The binder covers a patch of short strands, loops and a little helix on an NlpC/P60 domain-containing protein from Bacteroidota. The surface mixes an exposed phenylalanine and accessible backbone groups with acidic and basic side chains. The binder is a 64-residue minibinder that meets it with two helices and the loop between them.

Target sequence: MAYAVCKVPVAPLRAEPAHKSEMISQLLFAEAALVLEEGKDFIKVQGVYDGYEGWCQRSQLAIIDNWANNTPAQTFTAEWINAITINNLPSKVPLGVPVLNGVNRQQLAAVLSIDYKEAATWNAAGAKPGADAIKERAMLFLNTPYLWGGRSVFGVDCSGFTQMVFRFFNIPLLRDAYLQATQGEVVGFLQEARCGDLAFFDNAEGRITHVGILLNDHEIIHASGNVRIDKIDNAGILNVETGLRTHQLRIIKRYF

Starting binder: MNFEEFELEMKSLDEERKGSIRYFELNKDPNSEKAVDLLIRVLKMVDQKFDDLIEQYKEDVKKQ

Structure prediction before any mutation:
């Protein structure tokens, strides 16, 4: 089976094999995806991390046969911006990029020259999500602009933000808000919420359209315009800058 | 506070009350003693917020 590994800091995944097509997700440097279909300038892939399918520009990928796929990455870049070298070029990669070890490091090194230098790293295998730990990781994204399809500190959508924060705790969330709502366990009431619970919001048709991370039973950090902290009650989110209600609360879930 | 500010805050409390009812209807087991206790606490809290807001407005009008 052929795999593609992202060889640029951030690579768009698109709905169709075209530059003008909607960006529906992203791959970060060293993230792997299964090759589903090869076109002229785009490759259809399925991300190993979340199973999400999309078209990625061929030139942003390194194709690697027999990519060892049975051990997920456990170590990630820990700073907002991390200076590394890719193919002898000075490069900057965002927070939460896999720092590969073992066989995967060797496989990628066979086709790319990589020097992680002295980049600070985070080990997700030893991380525990209790006692405000999720809040500390979430705060690293504060003021990141909203970007439809985004999964980095340079831009996130609501579910990309939650997914990337939970990566630091080895809790693999699916890509879209409505898919994340199918995971985890129900927390019955906002009054029982703990730091790190996810709150989901619906539209008039009852469909899940938004997600954020509860800091406690009255504050939420979420990507809406930017990653921001707003108030929440049983009606939903109250934007602290405008005083207006923006999202209606549907369900609360716990993943740890 | 002036009357316009009072009306906005009253509307926000009304939305919180209605949202609380909606959330409980969608998410509670109606036979749960815990759910009943939490609903009573939420309703008492919202009711107190209405009382506090009304009293604050009465005091502000007296100072005009």
């Amino acid at each position: 089976m052929a795999y593609a590994v992202c060889k640029v800091p951030v690579a768009p995944l698109r709905a169709e094999p075209a530059h003008k097509s909607e960006m529906i997700s992203q791959l970060l440097f060293a993230e792997a995806a299964l090759v589903l279909e090869e076109g002229k300038d785009f490759i259809k892939v399925q991300g190993v991390y979340d199973g999400y399918e999309g078209w990625c520009q061929r030139s942003q990928l390194a194709i690697i046969d027999n990519w060892a796929n049975n051990t997920p990455a456990q170590t990630f870049t820990a700073e907002w911006i991390n200076a590394i070298t890719i193919n002898n070029l000075p490069s900057k990669v965002p927070l939460g990029v896999p720092v590969l070890n073992g066989v995967n490091r060797q496989q990628l090194a066979a086709v790319l020259s990589i020097d992680y230098k002295e980049a600070a790293t985070w080990n997700a295998a030893g991380a525990k999500p209790g006692a405000d730990a999720i809040k500390e990781r979430a705060m690293l994204f504060l003021n990141t602009p909203y970007l439809w399809g985004g999964r980095s500190v340079f831009g996130v959508d609501c579910s990309g933000f939650t997914q990337m924060v939970f990566r630091f705790f080895n809790i693999p969330l699916l890509r879209d808000a409505y898919l994340q709502a199918t995971q985890g366990e129900v927390v019955g009431f906002l009054q029982e919420a703990r730091c790190g619970d996810l709150a989901f919001f619906d539209n008039a048709e009852g469909r899940i359209t938004h997600v954020g991370i509860l800091l406690n039973d009255h504050e939420i950090i979420h990507a809406s315009g930017n990653v921001r902290i707003d108030k929440i009650d049983n009606a939903g989110i109250l934007n602290v800058e405008t005083g207006l209600r923006t999202h209606q609360l549907r369900i609360i879930k716990r993943y740890f | 506070m002036n009357f316009e500010e009072f009306e906005l805050e009253m509307k926000s409390l009304d939305e919180e009350r209605k949202g609380s009812i909606r959330y409980f209807e969608l998410n509670k087991d109606p036979n749960s003693e815990k759910a009943v206790d939490l609903l009573i606490r939420v309703l008492k809290m919202v009711d107190q917020k209405f009382d506090d807001l009304i009293e604050q407005y009465k005091e502000d009008v007296k100072k005009q």

At the outset, the binder's first helix runs past target Arg245, Asp233 and Asn234 and reaches Asp202 and the stretch from Gln248 to Arg250. Its second helix lies over target Phe189, Gln191 and Glu192. All structures and changes in binding described here come from computation, not measurement. Each variant is compared with the parent sequence, the best design up to that point, and mutations always refer to the binder.

## Variant 1

E16Q+Y23N+V42L is predicted to be severely damaging, and the binder can no longer be placed reliably. In the parent, binder Tyr23 lies against target Phe189, Leu249 and Arg250 and hydrogen-bonds to the Gly188 backbone. Asparagine is probably too small to fill that space, although the mutations facing target Asp233 (position 16) and Gln191 (position 42) may contribute.

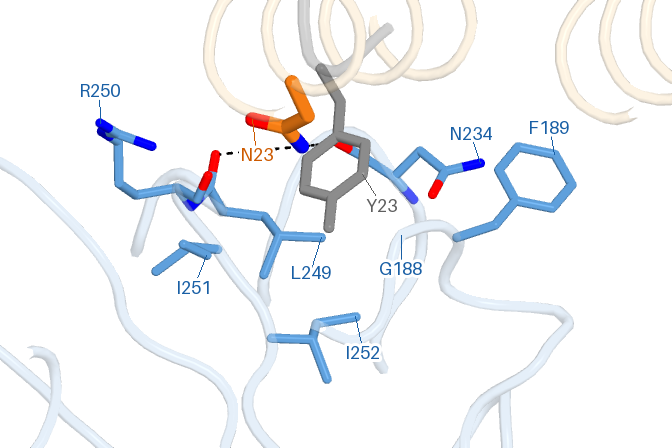
Y23N near target Gly188, Phe189, Leu249 and Arg250, with the old side chain gray, the new one orange and target residues blue. These views use one predicted model apiece and draw its polar contacts as dashes; some don't hold up in repeat predictions, and the text doesn't count them.

## Variant 2

With R22K+N27Y+K34E, computed binding falls sharply and no dependable binding mode emerges. The parent has salt bridges from binder Arg22 to target Asp202 and from binder Lys34 to target Glu192, while binder Asn27 hydrogen-bonds to target Arg250. Lysine offers fewer hydrogen-bond donors than arginine, tyrosine adds bulk, and glutamate puts acid beside acid. Any of these could be responsible.

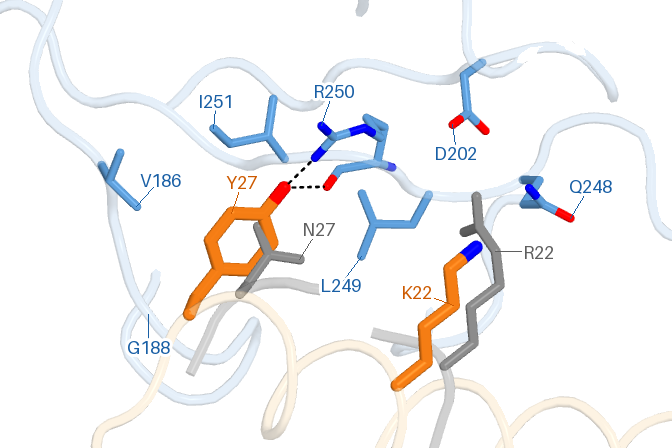
N27Y and R22K near target Asp202, Gln248, Leu249 and Arg250.

## Variant 3

E15D is predicted to strengthen binding. The shorter acid on the first helix keeps its salt bridge to target Arg245. Elsewhere, binder Tyr23 gains a hydrogen bond to the target's Val187 backbone and contacts with Gly188 and Ile251, while the Lys34 salt bridge and binder Ala35's contact with target Phe189 disappear. The shorter link may let the helix settle more favorably. This becomes the parent sequence.

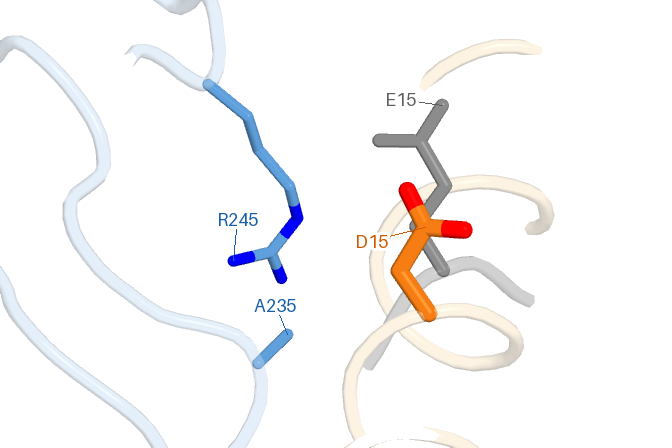
E15D beside target Ala235 and Arg245.

## Variant 4

R22W+Y23V is expected to hurt badly, leaving the binder's position uncertain. Tryptophan cannot reproduce binder Arg22's salt bridge to target Asp202. Valine lacks the ring and hydroxyl with which binder Tyr23 reaches the target backbone at Val187, Gly188 and Ile252. Both losses are plausible causes, and the variant does not separate them.

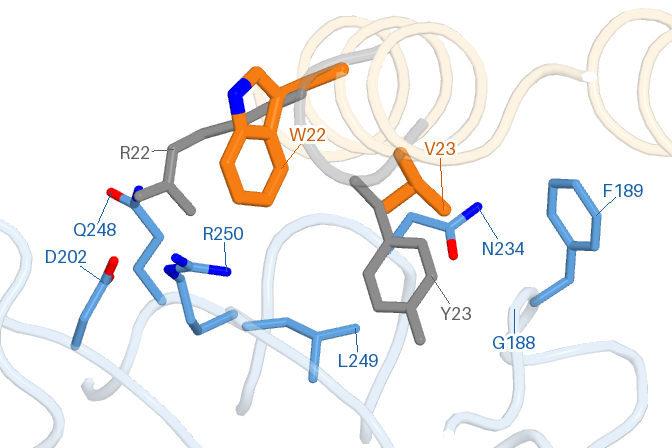
Y23V and R22W near target Phe189, Asp202, Leu249 and Arg250.

## Variant 5

Predicted binding is reduced by D15Q+N27H. Binder Gln15 still touches target Arg245 but has no charge for a salt bridge. Binder His27 keeps the hydrogen bond to the target's Arg250 backbone and loses the one to its side chain. Binder Tyr23 also gives up contacts with target Val187, Gly188 and Ile252, so the cost may be spread along the helix.

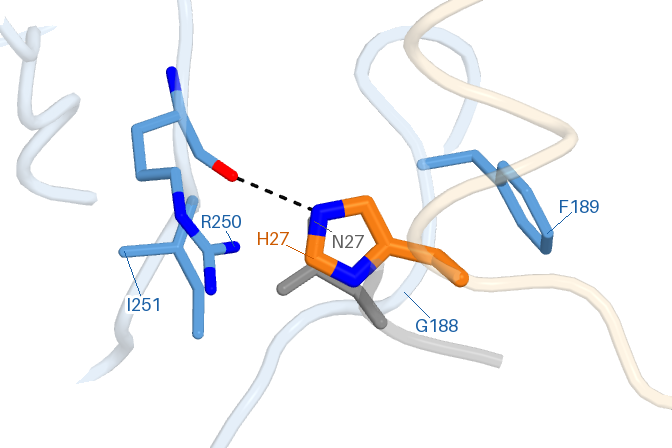
N27H near target Arg250 and Ile251.

## Variant 6

E16D+K28H is predicted to be advantageous. Binder Asp16 remains near the like charge of target Asp233 but now hydrogen-bonds to the backbone and side chain of Asn234, which loses its bond to binder Ser20. In the binder's loop, Lys28 only rested against target Gly188, whereas histidine also hydrogen-bonds to that backbone and touches Phe189. Either mutation could supply the gain, and both are carried forward.

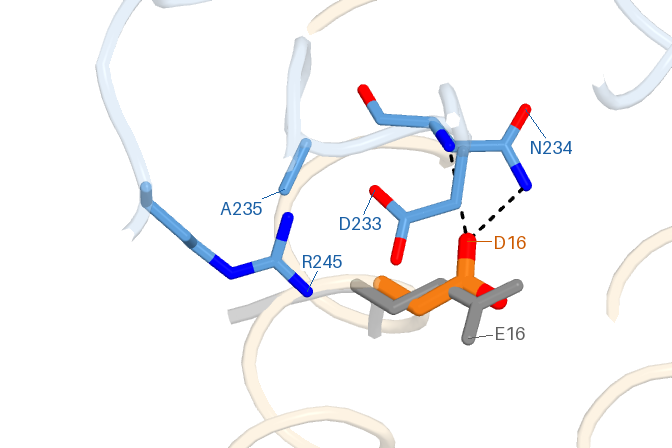
E16D beside target Asp233 and Asn234.

## Variant 7

D15Y+V42W is predicted to weaken binding. Binder Tyr15 touches target Ala235 and Arg245 but forfeits the salt bridge. On the second helix, Trp42 keeps valine's contact with target Phe189 and loses Gln191. Binder Arg41 picks up Phe189 and a salt bridge to target Glu192, but binder His28 and Leu39 leave Phe189, and Ser12 loses its backbone bond to Arg245. The large rings seem to disturb more than they add.

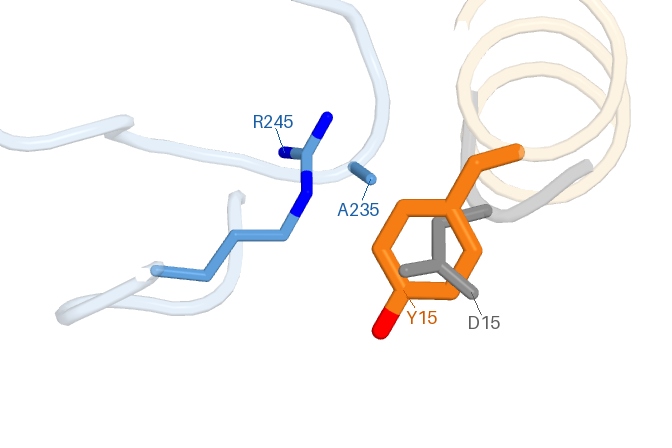
D15Y beside target Ala235 and Arg245.

## Variant 8

L39M is predicted to be tolerated, with binding about the same. Methionine on the second helix meets target Phe189 as leucine does, suggesting that either medium-sized nonpolar side chain can cover this part of the ring. The parent keeps Leu39.

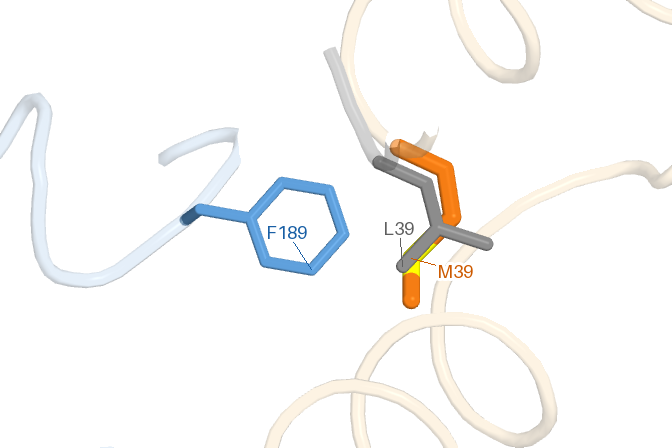
L39M beside target Phe189.

## Variant 9

Computed binding goes down with D16S+H28N+L39F. Binder Ser16 loses aspartate's hydrogen bonds to target Asn234, though binder Ser20 regains its own. Binder Asn28 preserves the bond to the target's Gly188 backbone but no longer touches Phe189, while binder Phe39 keeps that contact. Relieving the like charge near target Asp233 apparently does not offset the other changes.

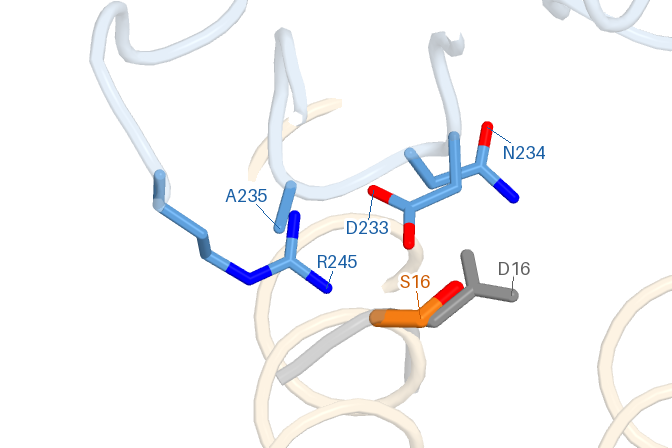
D16S beside target Asp233 and Asn234.

## Variant 10

D16E+S20N+H28G is predicted to weaken binding greatly. Binder Glu16 lacks aspartate's hydrogen bonds to target Asn234, although binder Asn20 forms a new one there. Binder Gly28 has no lasting target contact, so the loop lets go of Gly188 and Phe189. Glycine may also make the loop more flexible, but its share of the loss is not isolated.

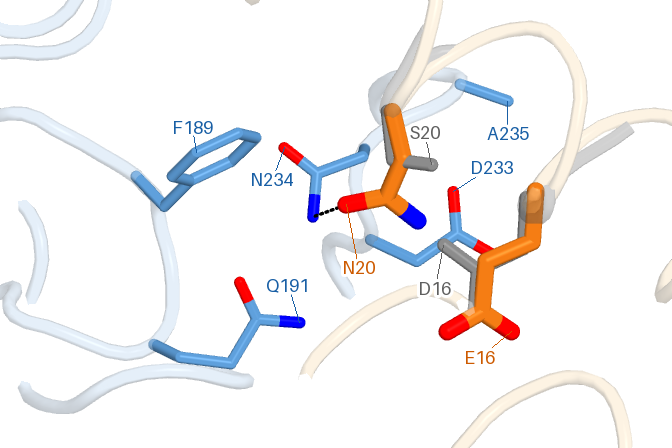
D16E and S20N near target Asp233 and Asn234.

## Variant 11

S12T leaves predicted binding essentially unchanged. Threonine on the first helix keeps the backbone hydrogen bond to target Arg245 and loses the one made by serine's hydroxyl. That side-chain bond therefore seems to add little. Ser12 stays in the parent.

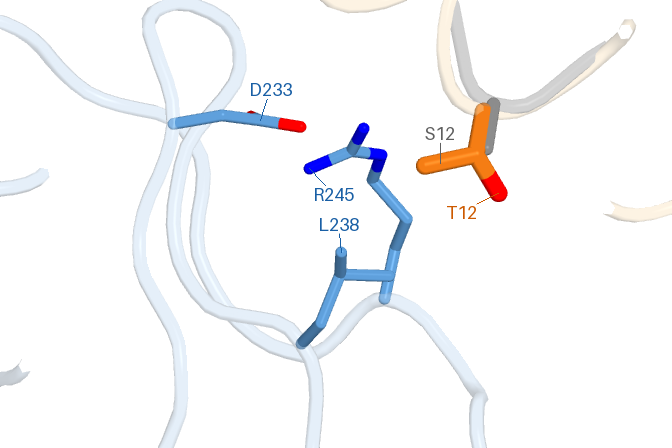
S12T near target Leu238 and Arg245.

## Variant 12

D16S+R22Y is predicted to be strongly damaging. Binder Ser16 only grazes the target around Asp233 and Asn234, and Ser20 again bonds to Asn234. Binder Tyr22 hydrogen-bonds to target Asp202 and Gln248 but loses arginine's salt bridge and its bond to the Leu249 backbone. D16S also appeared in the milder loss of variant 9, which casts suspicion on R22Y, though the accompanying mutations differ.

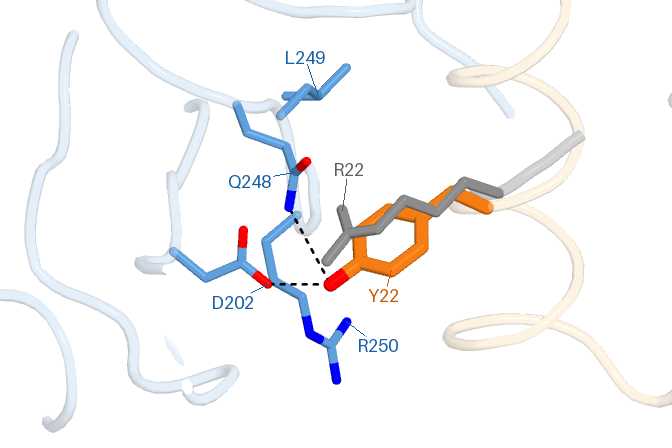
R22Y near target Asp202, Gln248 and Leu249.

## Variant 13

D16E alone is predicted to be neutral, and the parent keeps Asp16. The hydrogen bonds from position 16 to target Asn234 vanish, binder Ser20 bonds there instead, and binder His28 loses contact with target Phe189. Aspartate's bonds thus look replaceable. By inference, K28H may explain more of the gain in variant 6, and S20N or H28G more of the loss in variant 10.

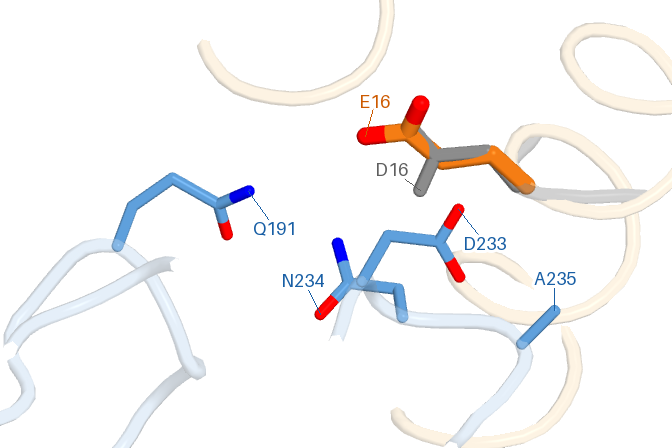
D16E beside target Asp233 and Asn234.

## Variant 14

Predicted binding is much reduced with D16T+L26S+V42L. Binder Thr16 hydrogen-bonds to target Asp233, leaving Asn234 to binder Ser20. Binder Ser26 scarcely reaches target Arg250, where leucine rested, and Leu42 loses valine's close fit to target Phe189 and Gln191. The Arg22 salt bridge, the Ser12 backbone bond and Leu39's contact with Phe189 also go, suggesting that both helices sit less well.

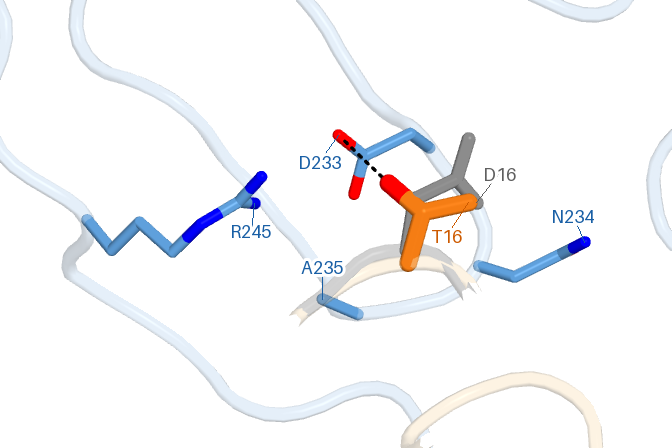
D16T beside target Asp233 and Asn234.

## Variant 15

H28Y+L39Y is expected to hurt binding. Binder Tyr28 retains histidine's contacts with target Gly188 and Phe189, and binder Tyr39 still touches Phe189. Binder Ser20 even gains a hydrogen bond to target Asn234, and binder Arg41 a salt bridge to target Glu192. These contacts do not explain the decline.

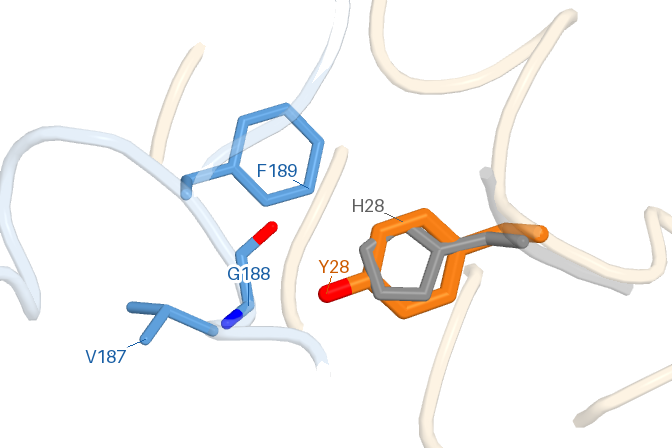
H28Y near target Gly188 and Phe189.

## Variant 16

Computed binding goes up with E5Q+S12V+S20G. Binder Val12 keeps the backbone bond to target Arg245 and trades serine's hydroxyl bond for nonpolar contact with target Leu238. Binder Gly20 largely withdraws from target Asn234, against which Asp16 now fits more closely. Position 5 has no persistent target contact before or after. The Leu238 contact is a plausible source of the gain, but no variant isolates it. All three mutations are kept.

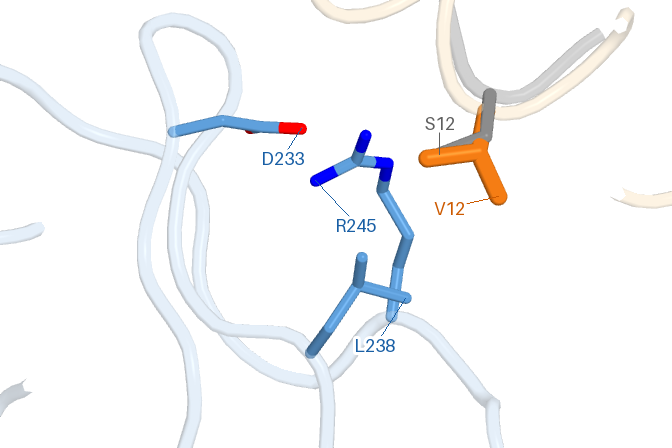
S12V near target Leu238 and Arg245.

## The resulting design

Variant 16 is the best design overall, carrying E5Q+S12V+E15D+E16D+S20G+K28H. Its interface is modelled with confidence, and its predicted binding is far better than the starting binder's.

Final binder: MNFEQFELEMKVLDDDRKGGIRYFELNHDPNSEKAVDLLIRVLKMVDQKFDDLIEQYKEDVKKQ

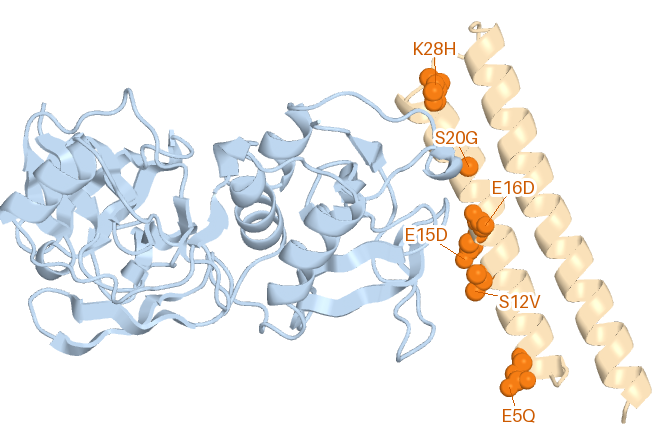
The whole final complex, with the target pale blue, the binder pale orange and side chains that differ from the start as orange spheres.

## What the target wants

The predictions favor a first helix that pairs charges at separate sites: an acid at position 15 for target Arg245, preferably aspartate, and arginine at 22 for target Asp202 and the Leu249 backbone. Binder Tyr23 fills the space between target Phe189 and the Leu249 to Ile252 stretch, with Leu26 and Asn27 against Arg250. Every variant replacing Arg22 or Tyr23 fares far worse, though each carries other mutations too.

Around target Phe189, the predictions favor histidine at binder position 28, which also bonds to the Gly188 backbone, and moderate nonpolar side chains on the second helix: Leu38, leucine or methionine at 39, and Val42. Binder Phe24 adds to this cover. Either aspartate or glutamate is acceptable at 16 despite target Asp233 nearby. The best design also has valine at 12 against target Leu238 and glycine at 20.

The changes to avoid, judging from combined mutations, are removing the charge at 15 or 22, shrinking 23, 26 or 28, replacing Asn27 with a ring, and enlarging 42 or placing an aromatic residue at 39.